Q: The target is the putative HTH-type transcriptional regulator YxaF from Roseovarius indicus: MAPRNSSKNLILDKAYELVMVNGYAGTSIDMILQATGLTKGAFFYHFKSKTDLGMELARRYVNQDSSKFYRIIQAVDKQMDDPLERNLVFIERLAEWYEEQTNMPGCLFASFSYYKVSDETALFMKKAQRKWRKFYSQRYEEIMQQYPPRIPVRSEDLADHFMGTVEGGFVLSRIYQQPEHVAMQLRQFKNYVQLIFEPEAGQAATG

The starting nanobody, numbered sequentially, is: QVQLQESGGGLVQPGGSLRLSCAASGTELDFIYLGWYRQAPGKERELVASIFLFDFAYYAESVEGRFTISRDNVKNTLYLQMNSLKPEDTAMYYCRDYFRRSWGQGTQVTVSS

The predicted pose of the binder on its target:
């Protein structure tokens, strides 16, 4: 990144930390100025308003989240072709990634969703969730084409369950003050996926 | 049904540039997961670049820093800007939805002096 953007990134970093602790509504521009040591002029050079900052936080979060998930997906998909194995290994790698993080995990969208945000930001978040849902649904559809589920379930149900598992892990981690709950929940979801697609005795999975 | 049409290939000297286009119909780019792939003679197809949710781009190590993937949602078109081209970039280039099994005709890129 160019050196002239270092103040913008500092503002985004500190605002993110403050929002994750205080909520979006509970984070003021003055709090950000105190945390960054920057002037109002420096802040408003980069952001026209708190609303503008909130949208930029949401965009950055989606980009960072996408980068993490895509790297794991690509690594797994290069190693194997079976869609069920791909999914089980992906979940485990994601759990391992969360174990490596020492900070309390959280979801920016959850922080925004409990409080008022601009209509533009809310629409962006909804669109982002719809895109993730479609992506994971398509991956589960690939599995279901080769492995009939042992219970009635749609690919969209599995996508929603996966995303809810991660969010539930964030909530439990905060409640118990134990960051490992995301990985723990992901491994239980992995167990669930393994069980519902496990062939019955005497059947072999087609490949 | 999604249809993809590649174009923009050609003959170029080493160090030159080309821009490939992939025009999509039957869906919006926001709802498909597109990438550029290439296949050199006698080699397996490989992913070159892809664009993931909200313009996050992935690049193969061999092209990182030289190639840029982008999209234009108004034109419903995915682009691959290829700069500092090398003879080893010579290949047939394809755009493909990650979840589809079939390949189109592709567009030939030839880098030779």
């Amino acid at each position: 990144m160019a050196p002239r953007n270092s103040s913008k990134n500092l503002i985004l970093d500190k605002a993110y930390e403050l929002v994750m602790v205080n909520g979006y509504a509970g984070t003021s521009i003055d709090m950000i100025l105190q945390a960054t040591g920057l002037t109002k002029g420096a802040f408003f050079y980069h952001f026209k308003s708190k609303t503008d900052l909130g949208m930029e936080l949401a965009r950055r979060y989606v980009n960072q989240d996408s980068s993490k998930f895509y790297r794991i997906i690509q690594a797994v998909d290069k190693q194997m072709d079976d869609p069920l194995e791909r999914n089980l290994v992906f979940i485990e790698r994601l759990a391992e990634w969360y174990e490596e993080q020492t900070n309390m995990p959280g979801c920016l969208f959850a922080s925004f969703s409990y409080y008022k945000v601009s209509d533009e930001t809310a629409l962006f978040m909804k669109k982002a969730q719809r895109k993730w849902r479609k992506f994971y649904s398509q991956r589960y559809e690939e599995i279901m084409q080769q492995y009939p589920p042992r219970i009635p379930v749609r690919s969209e149900d599995l996508a929603d369950h996966f995303m809810g598992t991660v969010e539930g892990g964030f909530v439990l981690s905060r409640i118990y003050q134990q960051p490992e709950h995301v990985a723990m929940q992901l491994r239980q979801f992995k167990n669930y996926v393994q069980l519902i697609f496990e062939p019955e005795a005497g059947q072999a999975a087609t490949g | 049904q999604v249809q993809l049409q590649e174009s923009g290939g050609g003959l170029v000297q080493p160090g030159g540039s080309l821009r490939l286009s992939c025009a999509a119909s039957g869906t919006e780019l926001d709802f498909i997961y597109l990438g550029w792939y290439r296949q050199a003679p006698g080699k397996e197809r490989e992913l070159v670049a892809s664009i993931f949710l909200f313009d996050f781009a992935y690049y193969a190590e061999s092209v990182e820093g030289r190639f840029t993937i982008s999209r234009d949602n108004v034109k419903n078109t995915l682009y691959l800007q290829m700069n500092s081209l090398k003879p080893e970039d010579t290949a047939m280039y394809y755009c493909r939805d990650y979840f589809r099994r079939s390949w189109g005709q592709g567009t030939q890129v030839t880098v030779s002096s």

A: All structures and binding outcomes here are computed predictions, and none has been measured.

Q: In CDR3, the binder's Tyr98 hydrogen-bonds to the target's Asp77. Is p.Tyr98Phe predicted to strengthen or weaken binding?

A: To weaken it. No reliable pose emerges. Phenylalanine lacks the hydroxyl, which may help anchor this particular design.

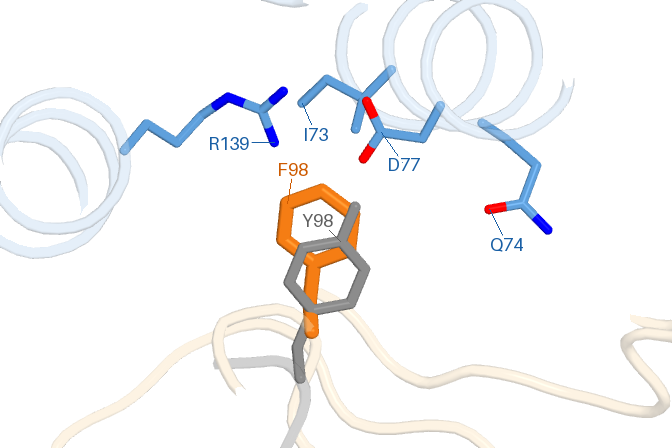
The p.Tyr98Phe swap near Asp77, with the old side chain gray, the new one orange and target residues blue. Each close-up shows one of several predicted models, with close polar atoms joined by dashes; the description keeps to bonds found in a majority of the models.

Q: Tell me if p.Tyr98Met, replacing that same partner of Asp77, compromises binding.

A: Yes, predicted binding suffers, and the pose is again uncertain. Methionine cannot donate that hydrogen bond either. The starting design remains the running best.

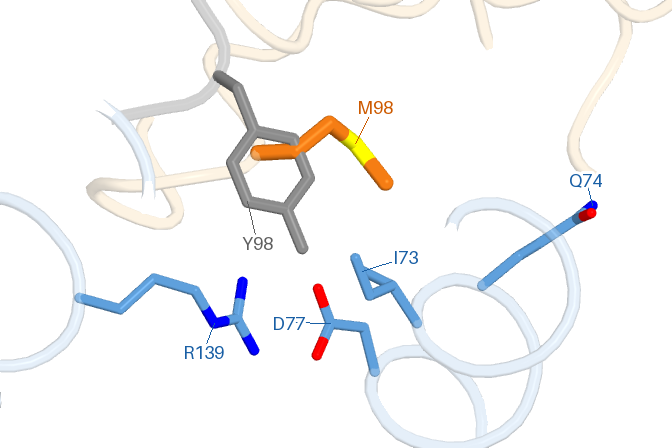
The p.Tyr98Met swap near target Gln74 and Asp77.

Q: The binder's Ile32, in CDR1, has no steady target contact. Would moving to p.Ile32Thr improve our hit?

A: Yes, a predicted improvement, and it becomes the running best. Threonine only grazes the target's Phe135, but the pose shifts. Binder Glu28 gains a salt bridge to Lys134, Phe31 reaches Lys131 and Tyr33 reaches Ile73, while binder Leu53 and Phe54 lose some packing. The benefit is probably indirect.

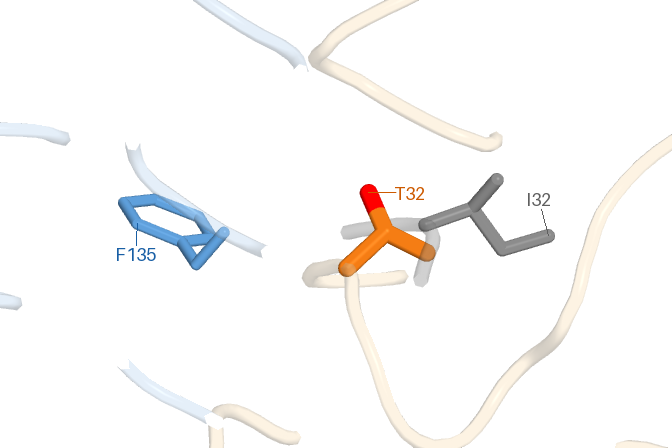
The p.Ile32Thr swap near target Phe135, with the old binder laid onto the new pose.

Q: In CDR2, Leu53 rests against the target's Trp132 and Phe135, and its backbone hydrogen-bonds to Ser66. Does p.Leu53Phe improve complementarity?

A: No, predicted binding worsens sharply, with no dependable pose. A rigid ring may not fit where leucine nestles between those aromatics.

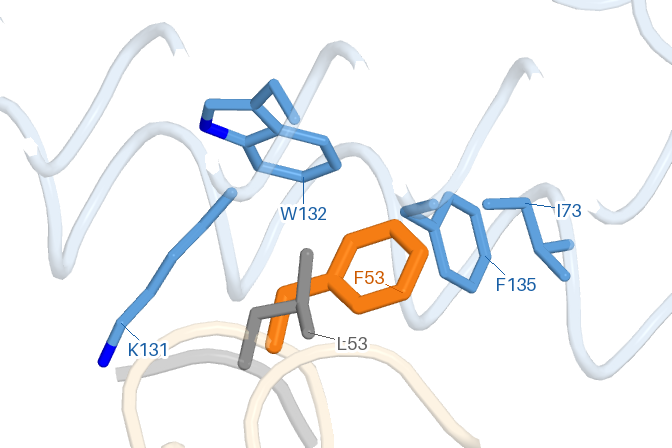
The p.Leu53Phe swap near target Trp132 and Phe135, laid onto the earlier design's pose.

Q: The binder's Phe54 lies against target Val62, Ala128, Lys131 and Trp132. Might p.Phe54Gly be expected to bind more poorly?

A: Yes, much poorer binding is expected, and the binder cannot be placed with confidence. Glycine presumably leaves this largely hydrophobic patch uncovered and loosens the loop.

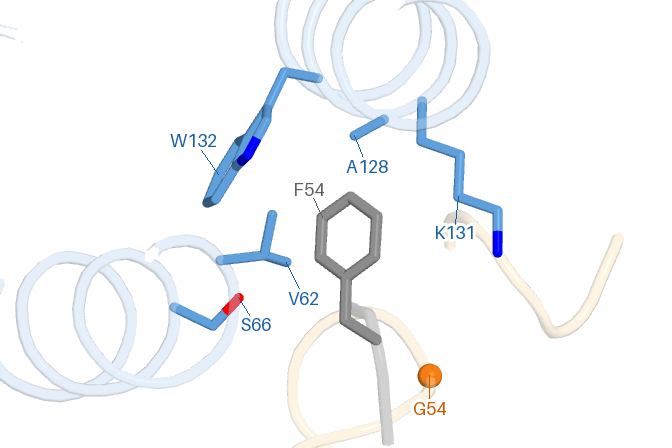
The p.Phe54Gly swap near target Val62, Ala128, Lys131 and Trp132, laid onto the earlier design's pose.

Q: In CDR1, Phe31 leans on the target's Lys131 and Lys134. Is p.Phe31Met an upgrade or a downgrade?

A: A large predicted downgrade, without a trustworthy pose. A flat ring probably supports the lysines' hydrocarbon stems better than flexible methionine does.

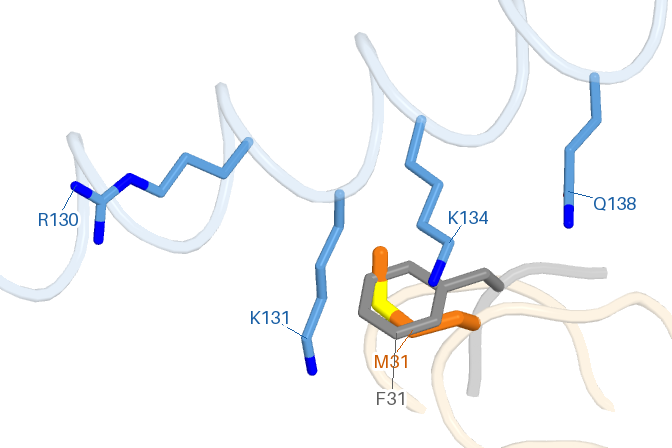
The p.Phe31Met swap near target Lys131 and Lys134.

Q: CDR2's Phe52 touches target Ser66, Phe69, Tyr70, Ile73, Trp132 and Phe135. Is p.Phe52Trp predicted to strengthen or weaken binding?

A: To weaken it, leaving the pose unresolved. Phenylalanine seems closely matched to this aromatic pocket, so a different size may fit poorly.

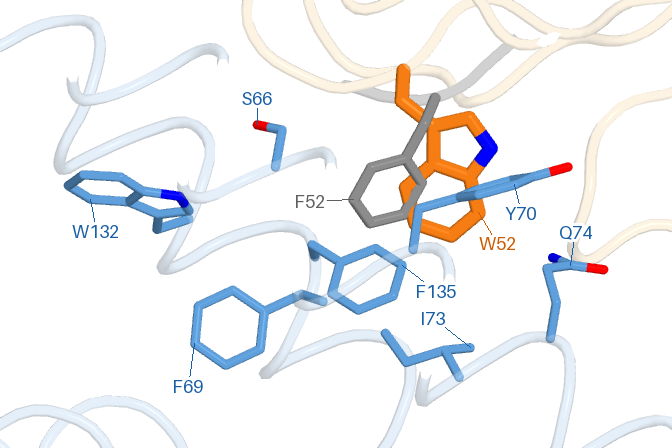
The p.Phe52Trp swap among target Phe69, Tyr70, Trp132 and Phe135.

Q: Binder Ser50 and Tyr58 both touch the target's Tyr70, the serine with a hydrogen bond. Binder Tyr98 now contacts Asp77 and Lys78, hydrogen-bonding to the latter's backbone. Tell me if p.Ser50Thr+p.Tyr58Leu+p.Tyr98Trp compromises binding.

A: Yes, severely, by prediction, and no convincing pose appears. Packing around Tyr70 or the bond to Lys78 could be disturbed, but no single swap can be blamed.

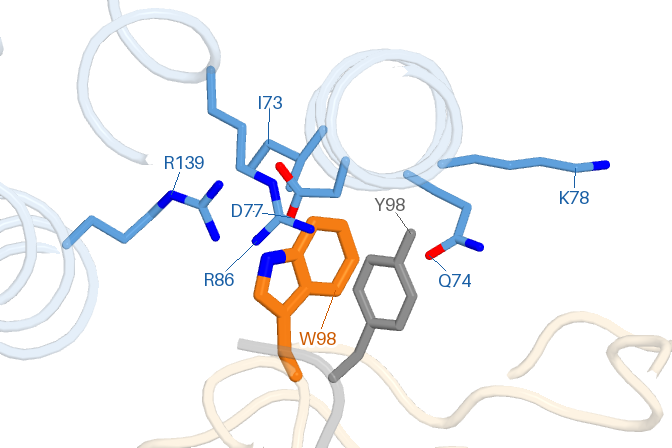
The p.Tyr98Trp swap near target Asp77 and Lys78, laid onto the earlier design's pose.

Q: In CDR3, Phe99 sits against the target's Arg139. Would moving to p.Phe99Asn improve our hit?

A: Yes, a large predicted improvement, making this mutant the running best. Asparagine contacts target Phe135, Gln138 and Arg139 and hydrogen-bonds to the last two. Binder Arg96 also gains a salt bridge to Asp81, though it nears the like-charged Arg86, and binder Tyr33 loses a hydrogen bond to Asp77. An amide likely suits these polar neighbors better than a ring that cannot bond with them.

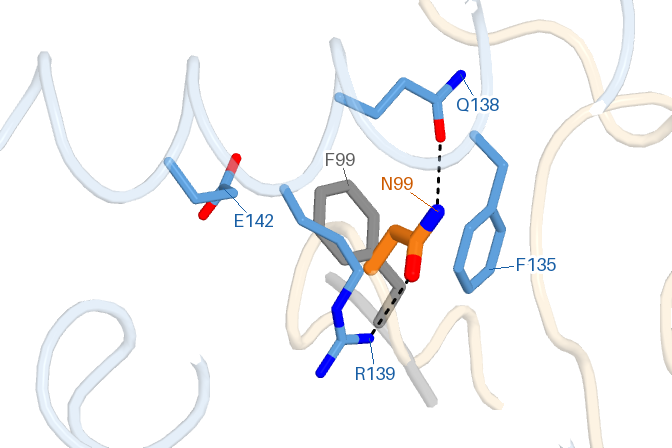
The p.Phe99Asn swap near target Phe135, Gln138 and Arg139.

Q: Binder Glu28 now only brushes target Lys134 and Gln138, Tyr98 just reaches Asp77 and Arg86, and Asn99 bonds to Gln138 and Arg139. Does p.Glu28Asp+p.Tyr98Gly+p.Asn99Ser improve complementarity?

A: No, predicted binding worsens. Asp28 has no steady contact, Gly98 skims Asp77, and Ser99 makes only a backbone hydrogen bond to the target's Arg86. Losing the amide's bonds and binder Arg96's salt bridge may explain it, though the swaps cannot be separated.

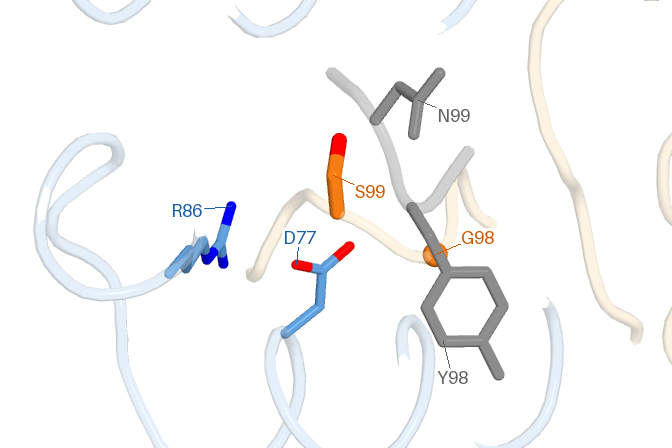
The p.Asn99Ser and p.Tyr98Gly swaps near target Asp77 and Arg86, with the old binder laid onto the new pose.

Q: In CDR2, Phe56 touches target Ser67 and Tyr70, and Tyr58 touches Tyr70. Binder Tyr98 still makes only glancing contact. Might p.Phe56Val+p.Tyr58Gly+p.Tyr98Phe be expected to bind more poorly?

A: No, it is expected to bind better, and becomes the running best. Val56 fits against target Ser66, Ser67 and Tyr70, and Gly58's backbone hydrogen-bonds to Tyr70. Phe98 rests on Asp77, and the backbones of Phe98 and Asn99 bond to the target's Arg86. Smaller side chains may let CDR2 settle closer, but the credit belongs to the set. Although p.Tyr98Phe hurt the starting design, the tyrosine here had no hydrogen bond left to lose.

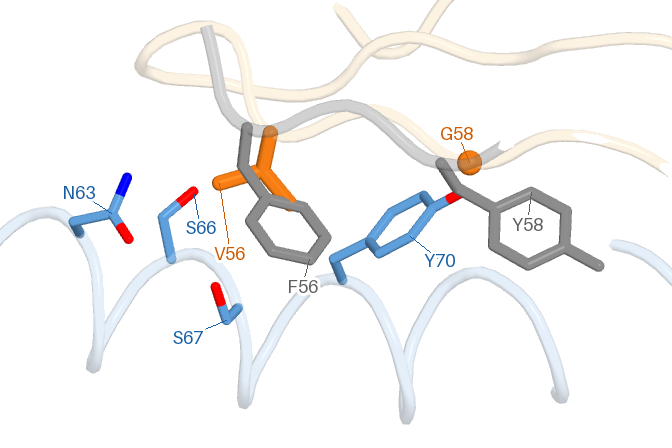
The p.Phe56Val and p.Tyr58Gly swaps near target Ser66, Ser67 and Tyr70.

Q: With the binder's Phe98 resting on Asp77 and backbone-bonded to Arg86, is p.Phe98Asn an upgrade or a downgrade?

A: Neither; it is a predicted sideways move, so Phe98 stays. Asparagine loses the Asp77 packing but keeps the Arg86 bond, suggesting that the backbone now matters more than the side chain.

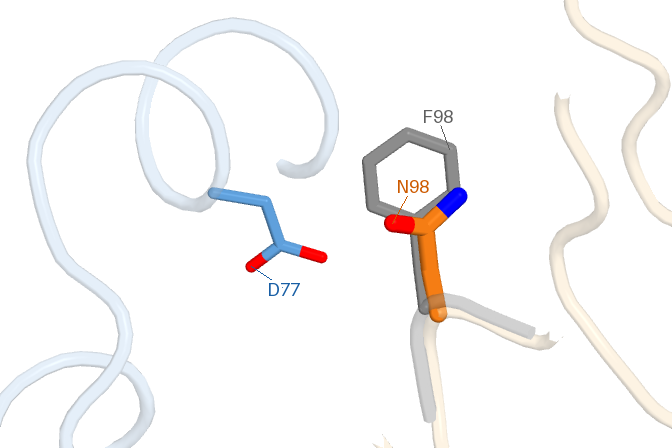
The p.Phe98Asn swap near target Asp77.

Q: Binder Thr32 grazes target Phe135 and Gln138, and Phe52 fills the aromatic pocket. In CDR3, Arg101 touches target Pro83 and Arg86 and forms salt bridges with Asp81 and Glu142. Is p.Thr32Gln+p.Phe52Val+p.Arg101Tyr predicted to strengthen or weaken binding?

A: To weaken it greatly, with no credible pose. Valine probably underfills the pocket and tyrosine cannot form salt bridges, but each swap's share is unknown.

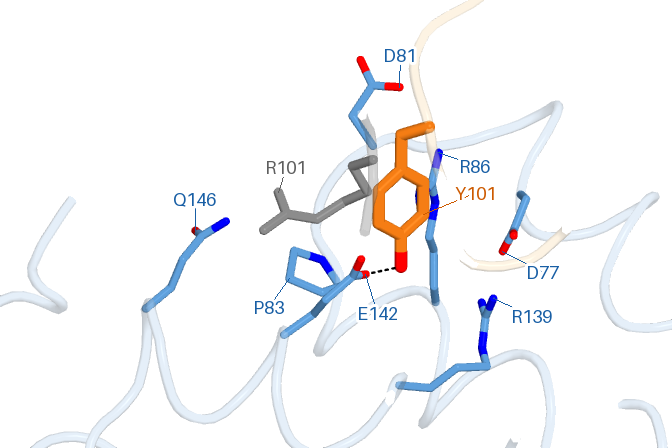
The p.Arg101Tyr swap near target Asp81, Pro83, Arg86 and Glu142.

Q: The binder's Val56 lies against target Ser66, Ser67 and Tyr70. Tell me if p.Val56Glu compromises binding.

A: Yes, predicted binding falls steeply. Glutamate keeps those contacts and adds a hydrogen bond to Ser66, but binder Phe52 and Leu53 lose their hold on that serine, and Tyr33 loses Asp77. A charge may be costly where nonpolar phenylalanine and valine were both accommodated.

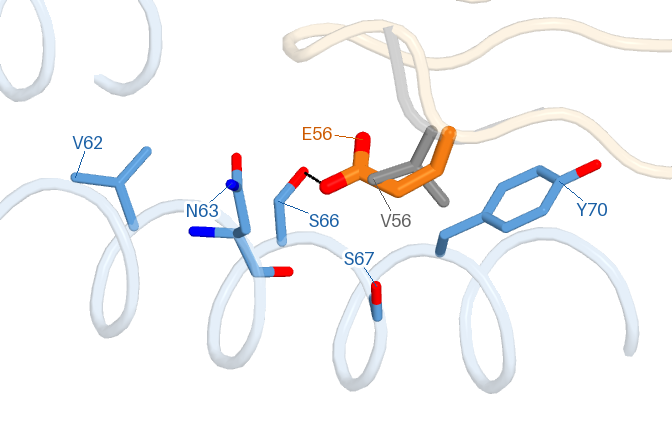
The p.Val56Glu swap near target Ser66, Ser67 and Tyr70.

Q: The binder's Asn99 hydrogen-bonds to target Arg86, Gln138, Arg139 and the backbone of Phe135. Would moving to p.Asn99Pro improve our hit?

A: No, it is a major predicted setback. Proline makes no steady contact, and other contacts go too, including binder Gly58's bond to Tyr70. It lacks the side-chain amide, and its ring may distort the loop.

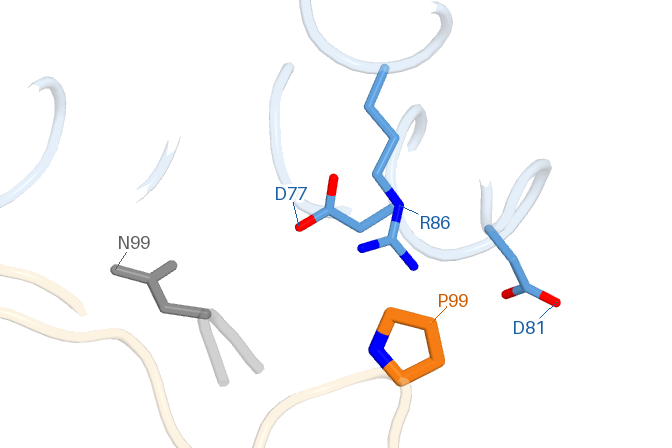
The p.Asn99Pro swap with target Asp77, Asp81 and Arg86, the old binder laid onto the new pose.

Q: Which design comes out best overall?

A: The one carrying p.Ile32Thr+p.Phe56Val+p.Tyr58Gly+p.Tyr98Phe+p.Phe99Asn. It has a confidently modelled interface and is predicted to bind far better than the start: QVQLQESGGGLVQPGGSLRLSCAASGTELDFTYLGWYRQAPGKERELVASIFLFDVAGYAESVEGRFTISRDNVKNTLYLQMNSLKPEDTAMYYCRDFNRRSWGQGTQVTVSS

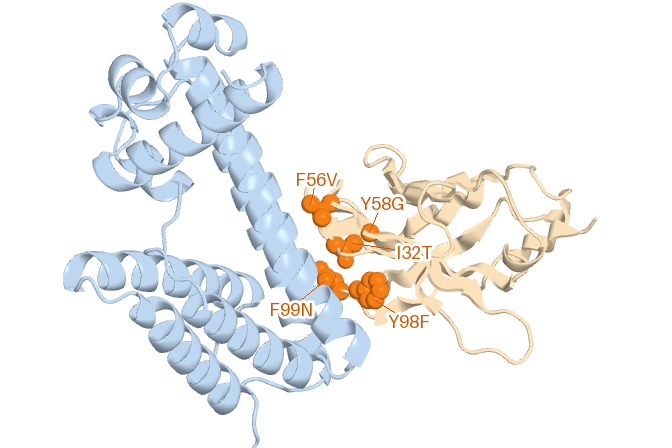
The whole final complex, with the target pale blue, the binder pale orange and side chains that differ from the start as orange spheres.

Q: What does this target want from a binder?

A: The predictions favor a closely fitted hydrophobic core: binder Phe52, Leu53 and Phe54 around the target's Trp132, with Phe31 against Lys131 and Lys134. They favor threonine over isoleucine at binder position 32 and, as part of a combined change, small uncharged residues at 56 and 58 beside the target's Tyr70.

In CDR3 they favor polar partners, above all Asn99 bonding to target Gln138 and Arg139. Binder Arg96, Arg100 and Arg101 pair with the acidic Asp81, Glu141 and Glu142, though none was varied alone. Position 98 takes phenylalanine or asparagine once its backbone reaches the target's Arg86.

The predictions argue against larger rings at binder positions 52 and 53, removing the rings at 31 and 54, glutamate at 56 and proline at 99.